A binder for this site on a putative pre-16S rRNA nuclease from an Armatimonadota bacterium has to cover exposed nonpolar side chains while accommodating the acidic and basic residues around them. Burying the former is generally favorable, whereas taking a charge out of water without giving it a partner is costly.

Target sequence: MRILGVDYGLKRIGLAVGETDVNMAFPRPTLAASGQAERDAAAIAELVRDEGFDLVVLGLPLLPSGEEGDQARIVRSLGDALEALGVPIRYVDERGTTRQAHSTLSEIKASKRKRLVDGEAARILVEEFLRAAQ

The starting design, a 77-residue minibinder: MTAEEYYAELSPEDREAIEFLVRNNPPSTGLGRVVRMFLEFVLNPEAAREYMSDEQRLKLYRVVVEKAREEAARAAQ

Computed backbone of the complex, before any changes:
Amino acid sequence: MRILGVDYGLKRIGLAVGETDVNMAFPRPTLAASGQAERDAAAIAELVRDEGFDLVVLGLPLLPSGEEGDQARIVRSLGDALEALGVPIRYVDERGTTRQAHSTLSEIKASKRKRLVDGEAARILVEEFLRAAQ
Amino acid sequence: MTAEEYYAELSPEDREAIEFLVRNNPPSTGLGRVVRMFLEFVLNPEAAREYMSDEQRLKLYRVVVEKAREEAARAAQ
């Protein structure tokens, strides 16, 4: 199974690839976010079709309390749009993923670290999904 | 130990097992894609350092070598 991990932001869409055959996740270049769920879903669905992903894993940015705030509602709008396009999706709790991504990237030069954070956050989401599926 | 040091210390038998893995796993498979990513990182380590941490690359290299050893052992049965 080939998994596309998505960390949906206001300006950028963080992306990662999961390979279940080897139980590993890899970051990939981000996409620009339009901020319109239908348009962003169409761009993601095109990747799914062109690159042969079987599942999209969406990071769900819950509030520290575990409740859904405005950011989580935005992500669910993307998820609904993806489902409407026939893309299989799953949600993963995203609390703490950005901080973990910064820690993982600490050995990389600061000038490049900012560019990689969104892809690393998506990679951690895929790793969490793969771990939970065991 | 770095991913580059790990690769440099591989035995000739391990290197042959990796070649076998590539031949028997096409790029349409997950393992086929992963082993080809591994080869790209070996051939271009500066580019590899821009995309993944040393720890992540070492994990990739260990997984590829483990899979290569497993397939070589099965082929020898």
């Amino acid at each position: 199974m080939r998994i596309l991990g998505v960390d949906y932001g206001l300006k950028r869409i963080g992306l990662a690839v999961g390979e279940t055959d080897v139980n590993m996740a890899f970051p990939r270049p981000t996409l620009a976010a339009s901020g319109q769920a239908e348009r962003d879903a169409a761009a993601i669905a095109e990747l799914v079709r062109d690159e042969g992903f079987d599942l999209v894993v969406l990071g769900l940015p819950l509030l520290p309390s575990g409740e859904e705030g405005d950011q989580a509602r935005i992500v669910r709008s993307l998820g609904d749009a993806l489902e409407a396009l026939g893309v299989p999706i799953r949600y993963v709790d995203e609390r703490g993923t950005t901080r973990q991504a910064h820690s993982t990237l600490s050995e990389i030069k600061a000038s490049k670290r900012k560019r990689l954070v969104d892809g690393e956050a998506a990679r951690i989401l895929v790793e969490e999904f793969l771990r939970a599926a065991q | 130990m770095t991913a580059e040091e790990y690769y440099a210390e591989l035995s000739p038998e391990d290197r042959e097992a990796i070649e076998f893995l590539v031949r028997n796993n096409p790029p349409s498979t997950g393992l086929g894609r992963v082993v080809r990513m591994f080869l790209e990182f070996v051939l271009n380590p500066e580019a590899a350092r821009e995309y993944m941490s040393d720890e992540q690359r070492l994990k990739l290299y260990r997984v590829v070598v483990e899979k290569a050893r497993e397939e070589a052992a099965r082929a020898a049965q």

All structures, gains, losses and ties described here are computed, not measured. Each step edits the reference, the best design so far. Target residues are labeled as such; all others belong to the binder.

Step 1 is G30S/S53T/E55L. G30 makes a backbone hydrogen bond to target D21, S53 grazes target T104 and E107, and E55 grazes target E107. The variant performs on a par with the reference in silico and is not adopted. S30 hydrogen-bonds to target E19, T53 meets target I108, and L55 has no lasting partner. Contacts gained and lost may cancel out.

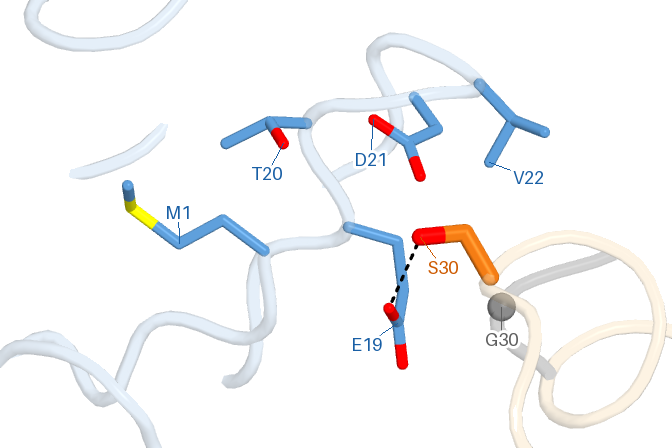
G30S near target E19, D21 and V22, with the old side chain gray, the new one orange and target residues blue. Dashes in these pictures mark polar contacts in a single prediction; a bond that most other predictions lack is treated as absent in the text.

Step 2, T29V/L31N, changes two residues that lightly touch target D21, with L31 also brushing target V22. It underperforms severely in silico, yielding no reliable pose. The sparse original contacts do not explain this, although a polar asparagine may be a poor neighbor for the target's valine.

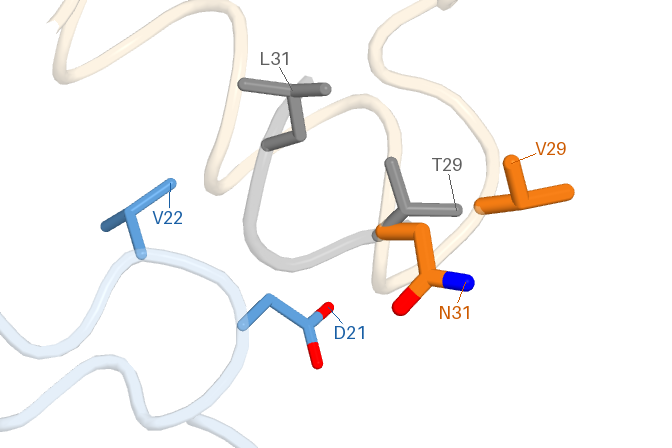
T29V and L31N overlaid on the earlier design's pose, beside target D21 and V22.

Step 3 is R33K/V63A. R33 forms a salt bridge with target E19 and lies against the like-charged target R2, while V63 covers target V22 and M24. The pair is predicted to destabilize the complex. K33 stays beside target R2 without the bridge, and A63 retains only target M24. Uncompensated repulsion and thinner packing are both plausible causes.

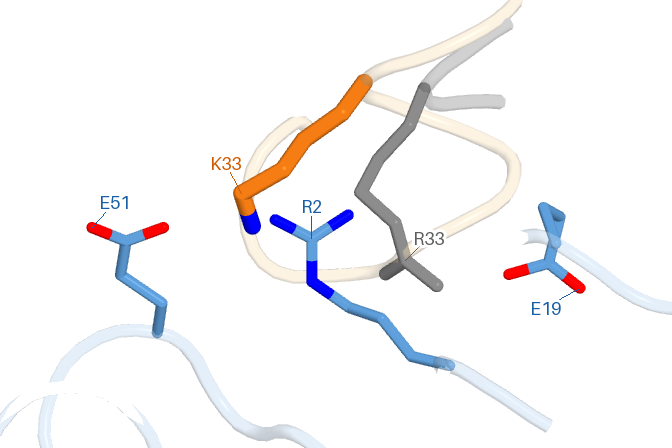
R33K with target R2, E19 and E51.

In step 4, G30L/M37N/Y51L replaces the glycine bonded to target D21, a methionine resting on target F26 and a tyrosine grazing target P27. Strong destabilization is predicted, with no dependable binding geometry. Position 30 accepted serine but may lack room for leucine, though either other edit could be responsible.

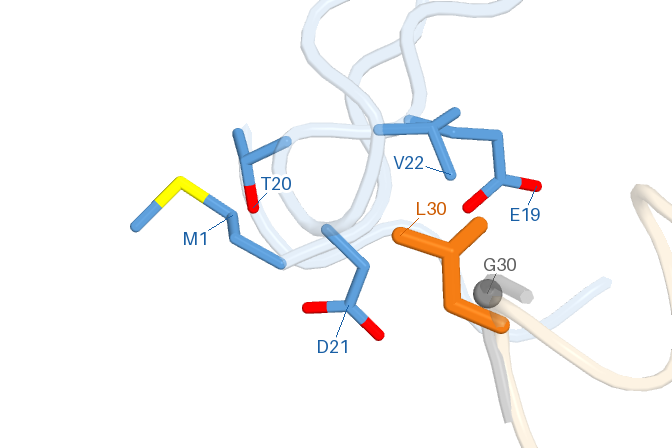
G30L superimposed on the earlier design's pose, near target E19, D21 and V22.

Step 5 is Q56K/L60F/K67L. Q56 hydrogen-bonds to target E120 and contacts target R123, L60 sits on target M24 and F26, and K67 just reaches target D21. The variant underperforms by a wide margin in silico and cannot be placed with confidence. K56 may be repelled by target R123, or F60 may fit the nonpolar patch poorly.

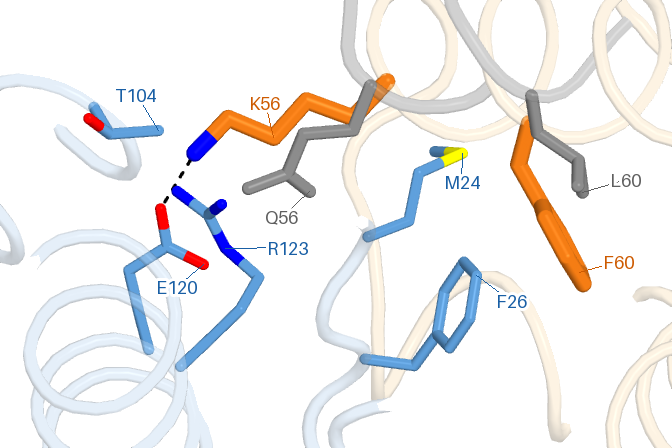
Q56K and L60F with target M24, F26, E120 and R123.

Step 6, E50L/M52E/V63I, alters the salt-bridge partner of target K112, a methionine lying on target F26 and P27, and the valine over target V22 and M24. These edits are predicted to destabilize the complex greatly. No credible pose emerges, perhaps because an ion pair is removed while a carboxylate is brought against nonpolar surface.

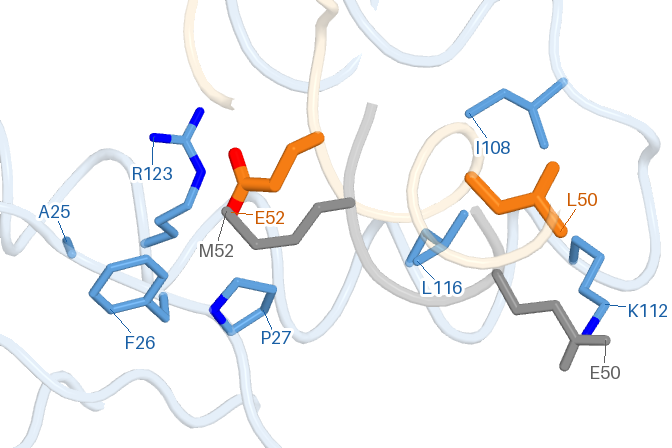
M52E and E50L with target F26, P27 and K112.

Step 7 is L31Q/L60V, at the leucine skimming target D21 and V22 and the one covering target M24 and F26. In silico it underperforms heavily, and its placement is unresolved. Valine may be too short at position 60, or position 31 may disfavor amides, as step 2 also suggests.

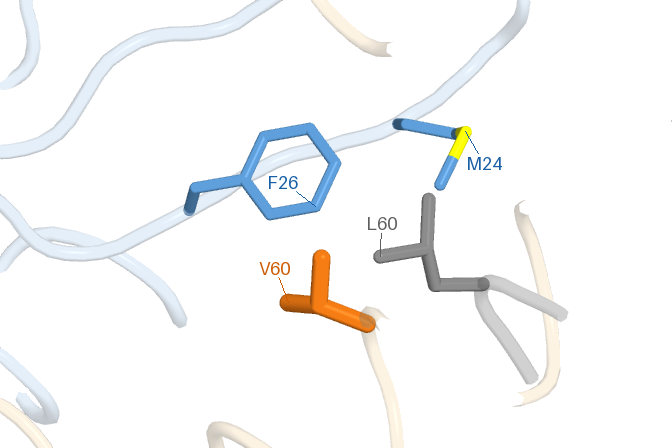
L60V with target M24 and F26.

Step 8 is N44D/S53R/Q56V. N44 has no persistent target contact, S53 grazes target T104 and E107, and Q56 engages target E120 and R123. The variant outperforms the reference in silico and replaces it. R53 lies along target T104 and I108 and forms a salt bridge with target E120, despite the nearby target R123. V56 keeps contact with that arginine, and D44 remains unengaged. The new ion pair and packing probably outweigh the lost hydrogen bond, but no edit is tested alone.

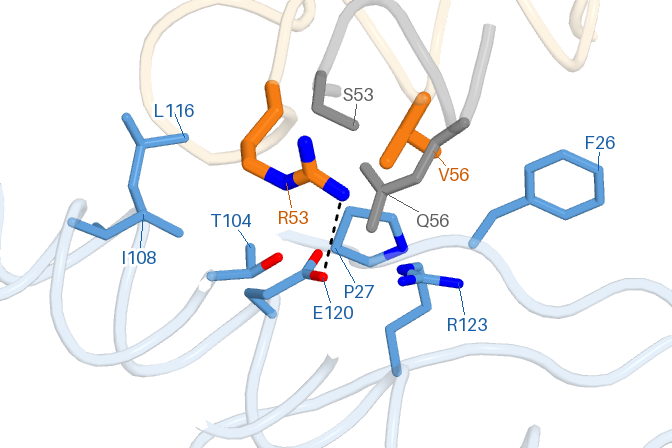
S53R and Q56V with target T104, I108, E120 and R123.

Step 9 is M37Y/R49D/R53T. M37 rests on target F26, R49 has a backbone hydrogen bond to target R113, and R53 bridges to target E120. The modelled complex is strongly destabilized. Y37 adds a hydrogen bond to the backbone of target P27 and D49 pairs with target K112 and R115, yet T53 keeps only target I108. The new polar contacts may not repay what the arginine at 53 supplied.

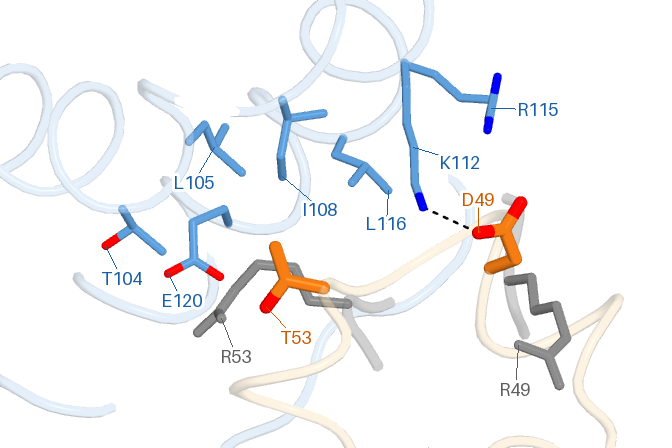
R53T and R49D with target I108, K112, R115 and E120.

Step 10, V22Y/M37Q/R49L, edits the binder's own V22, which has no regular target partner, along with the residues contacting target F26 and R113. The set is predicted to stabilize the complex and enters the reference. Y22 stays unengaged, Q37 still lies on target F26, and L49 makes a backbone hydrogen bond to target K112. V56 and L60 gain packing on target F26 and M24 respectively, while V34 and V63 lose it, so the contacts offer no clear cause.

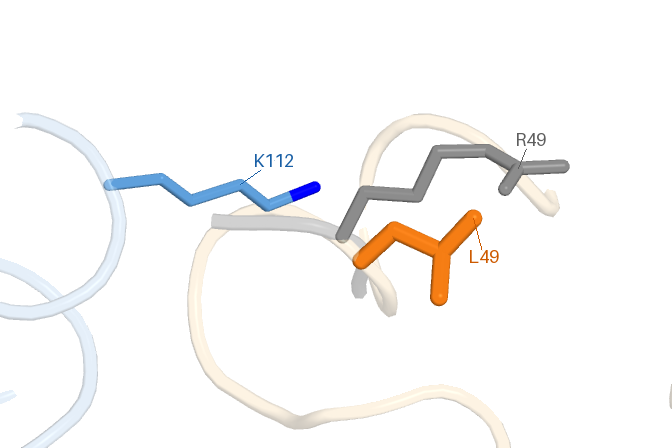
R49L beside target K112.

Step 11 is A47E/R57L, at two helical positions without sustained target contact. The variant outperforms in silico and becomes the reference. Neither new residue engages the target, but F41 now meets target F26 and V63 regains target M24. The benefit is presumably indirect, perhaps through how the binder's helices settle.

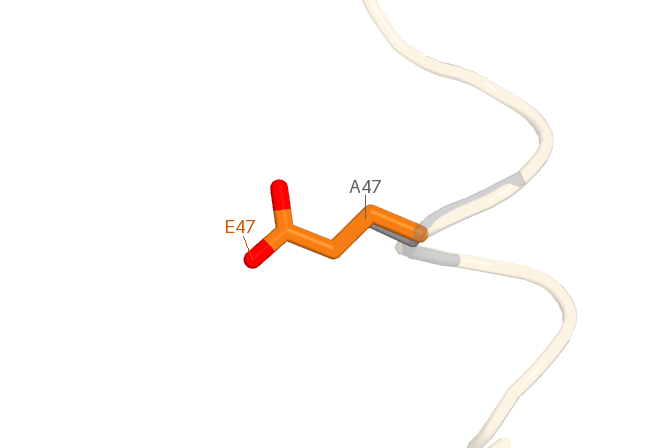
A47E, with no target residue close enough to be drawn.

In step 12, V34A/L49D changes a valine packed against target E19 and V22 and a leucine that now only brushes target K112 and L116. A large destabilization is predicted, without a trustworthy pose. Alanine may leave a gap, although D49, also present in step 9, could contribute.

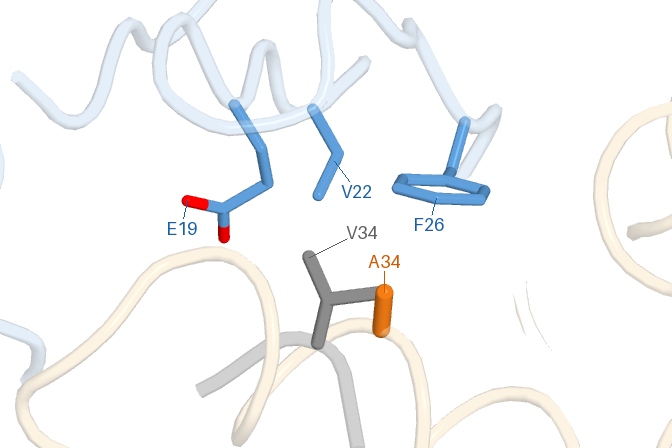
V34A with target E19, V22 and F26.

Step 13 is Q37E/Y51K. Q37 contacts target F26, and Y51 by now lies across target P27, R28 and P29. The variant underperforms sharply in silico. E37 gains a salt bridge to target R28, but K51 scarcely reaches the target, and F41 and V56 lose target F26. A flexible, charged lysine is probably a poor substitute for a ring beside prolines and an arginine.

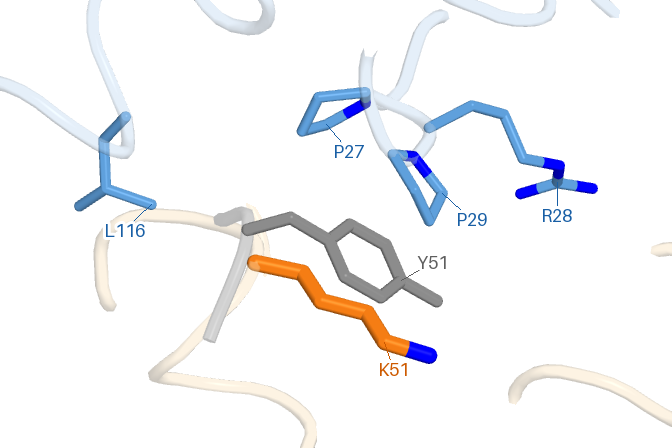
Y51K with target P27, R28, P29 and L116.

Step 14 is E50D/M52I/L60F. E50 now only skims target R115 and L116, M52 touches target P27, and L60 covers target M24 and F26. The combination is predicted to destabilize the complex severely. All three positions keep their partners, and R33 loses some packing on target E19. Contacts alone do not account for so large an effect; side-chain shape may matter.

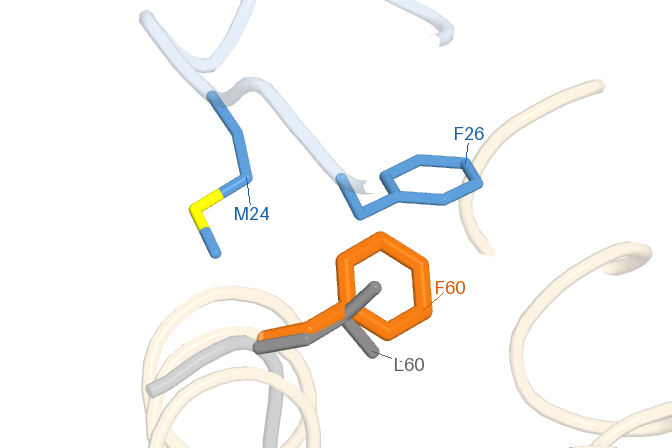
L60F with target M24 and F26.

Step 15, F41L/K67M, replaces a ring resting on target F26 and a lysine grazing target V22. It greatly underperforms the reference in silico. M67 packs against target V22 and M24, but L41 disengages, G30 loses its hydrogen bond, and V56 leaves target F26 and R123. The added packing may not make up for the aromatic contact.

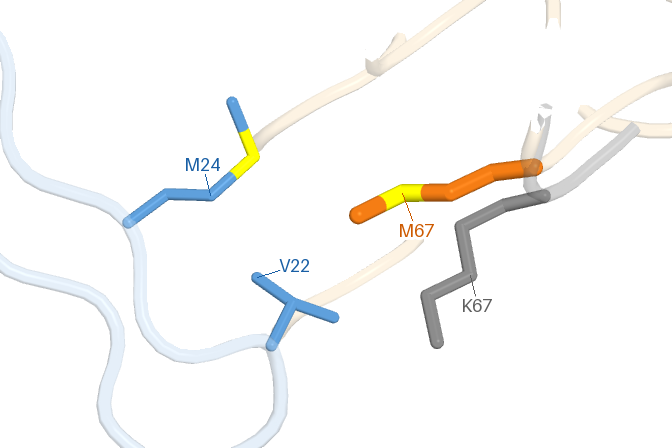
K67M with target V22 and M24.

Step 16 is R53S/V56S. R53 lies on target T104 and L105 and pairs with target E120, while V56 contacts target F26 and R123. The variant underperforms in silico. Both serines hydrogen-bond to target E120, and S56 also to target R123, but these bonds seem to be worth less than the salt bridge and packing they replace.

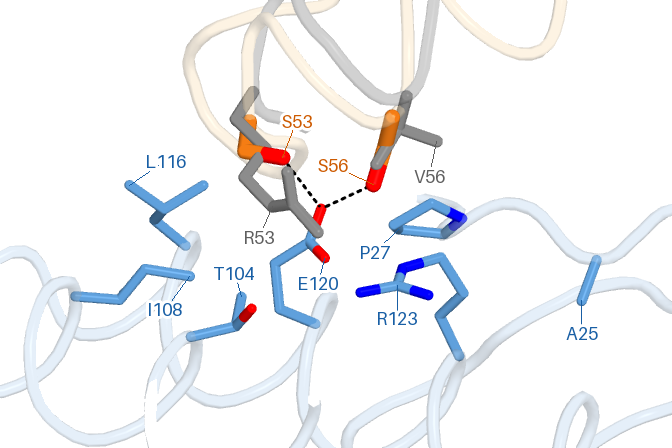
R53S and V56S with target T104, E120 and R123.

The best design is the reference from step 11, carrying V22Y/M37Q/N44D/A47E/R49L/S53R/Q56V/R57L. It far outperforms the starting design in silico, and its interface is predicted with confidence.

Final sequence: MTAEEYYAELSPEDREAIEFLYRNNPPSTGLGRVVRQFLEFVLDPEEALEYMRDEVLLKLYRVVVEKAREEAARAAQ

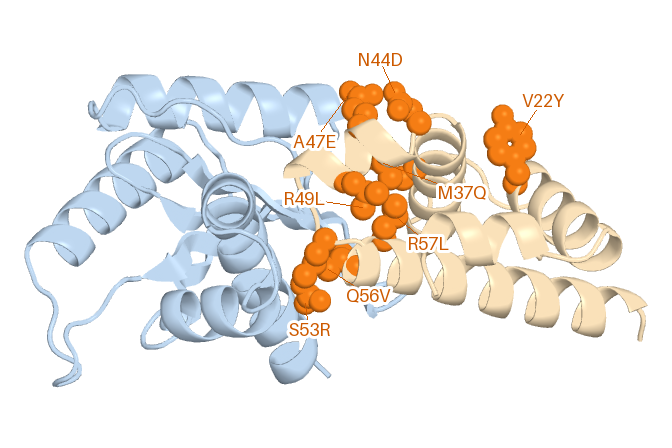
The whole final complex, with the target pale blue, the binder pale orange and side chains that differ from the start as orange spheres.

Because every step combines edits, preferences at single positions are inferences. The predictions favor close, largely nonpolar coverage of the target stretch from V22 to P29: aliphatic L31 and V34 on target V22, L60 and V63 on target M24, uncharged Q37, F41, V56 and L60 around target F26, and M52 and aromatic Y51 on target P27. At the margins they favor long basic side chains, with R33 pairing with target E19 and R53 with target E120. K59, never edited, pairs with target E127, and a small residue suits position 30.

The predictions disfavor combinations that put amides at 31 or aspartate at 49, add charge at 51 or 52, shrink 34, 41 or 63, resize L60, or give up either bridging arginine. Extra hydrogen bonds and salt bridges are not expected to help when established packing is lost along the way.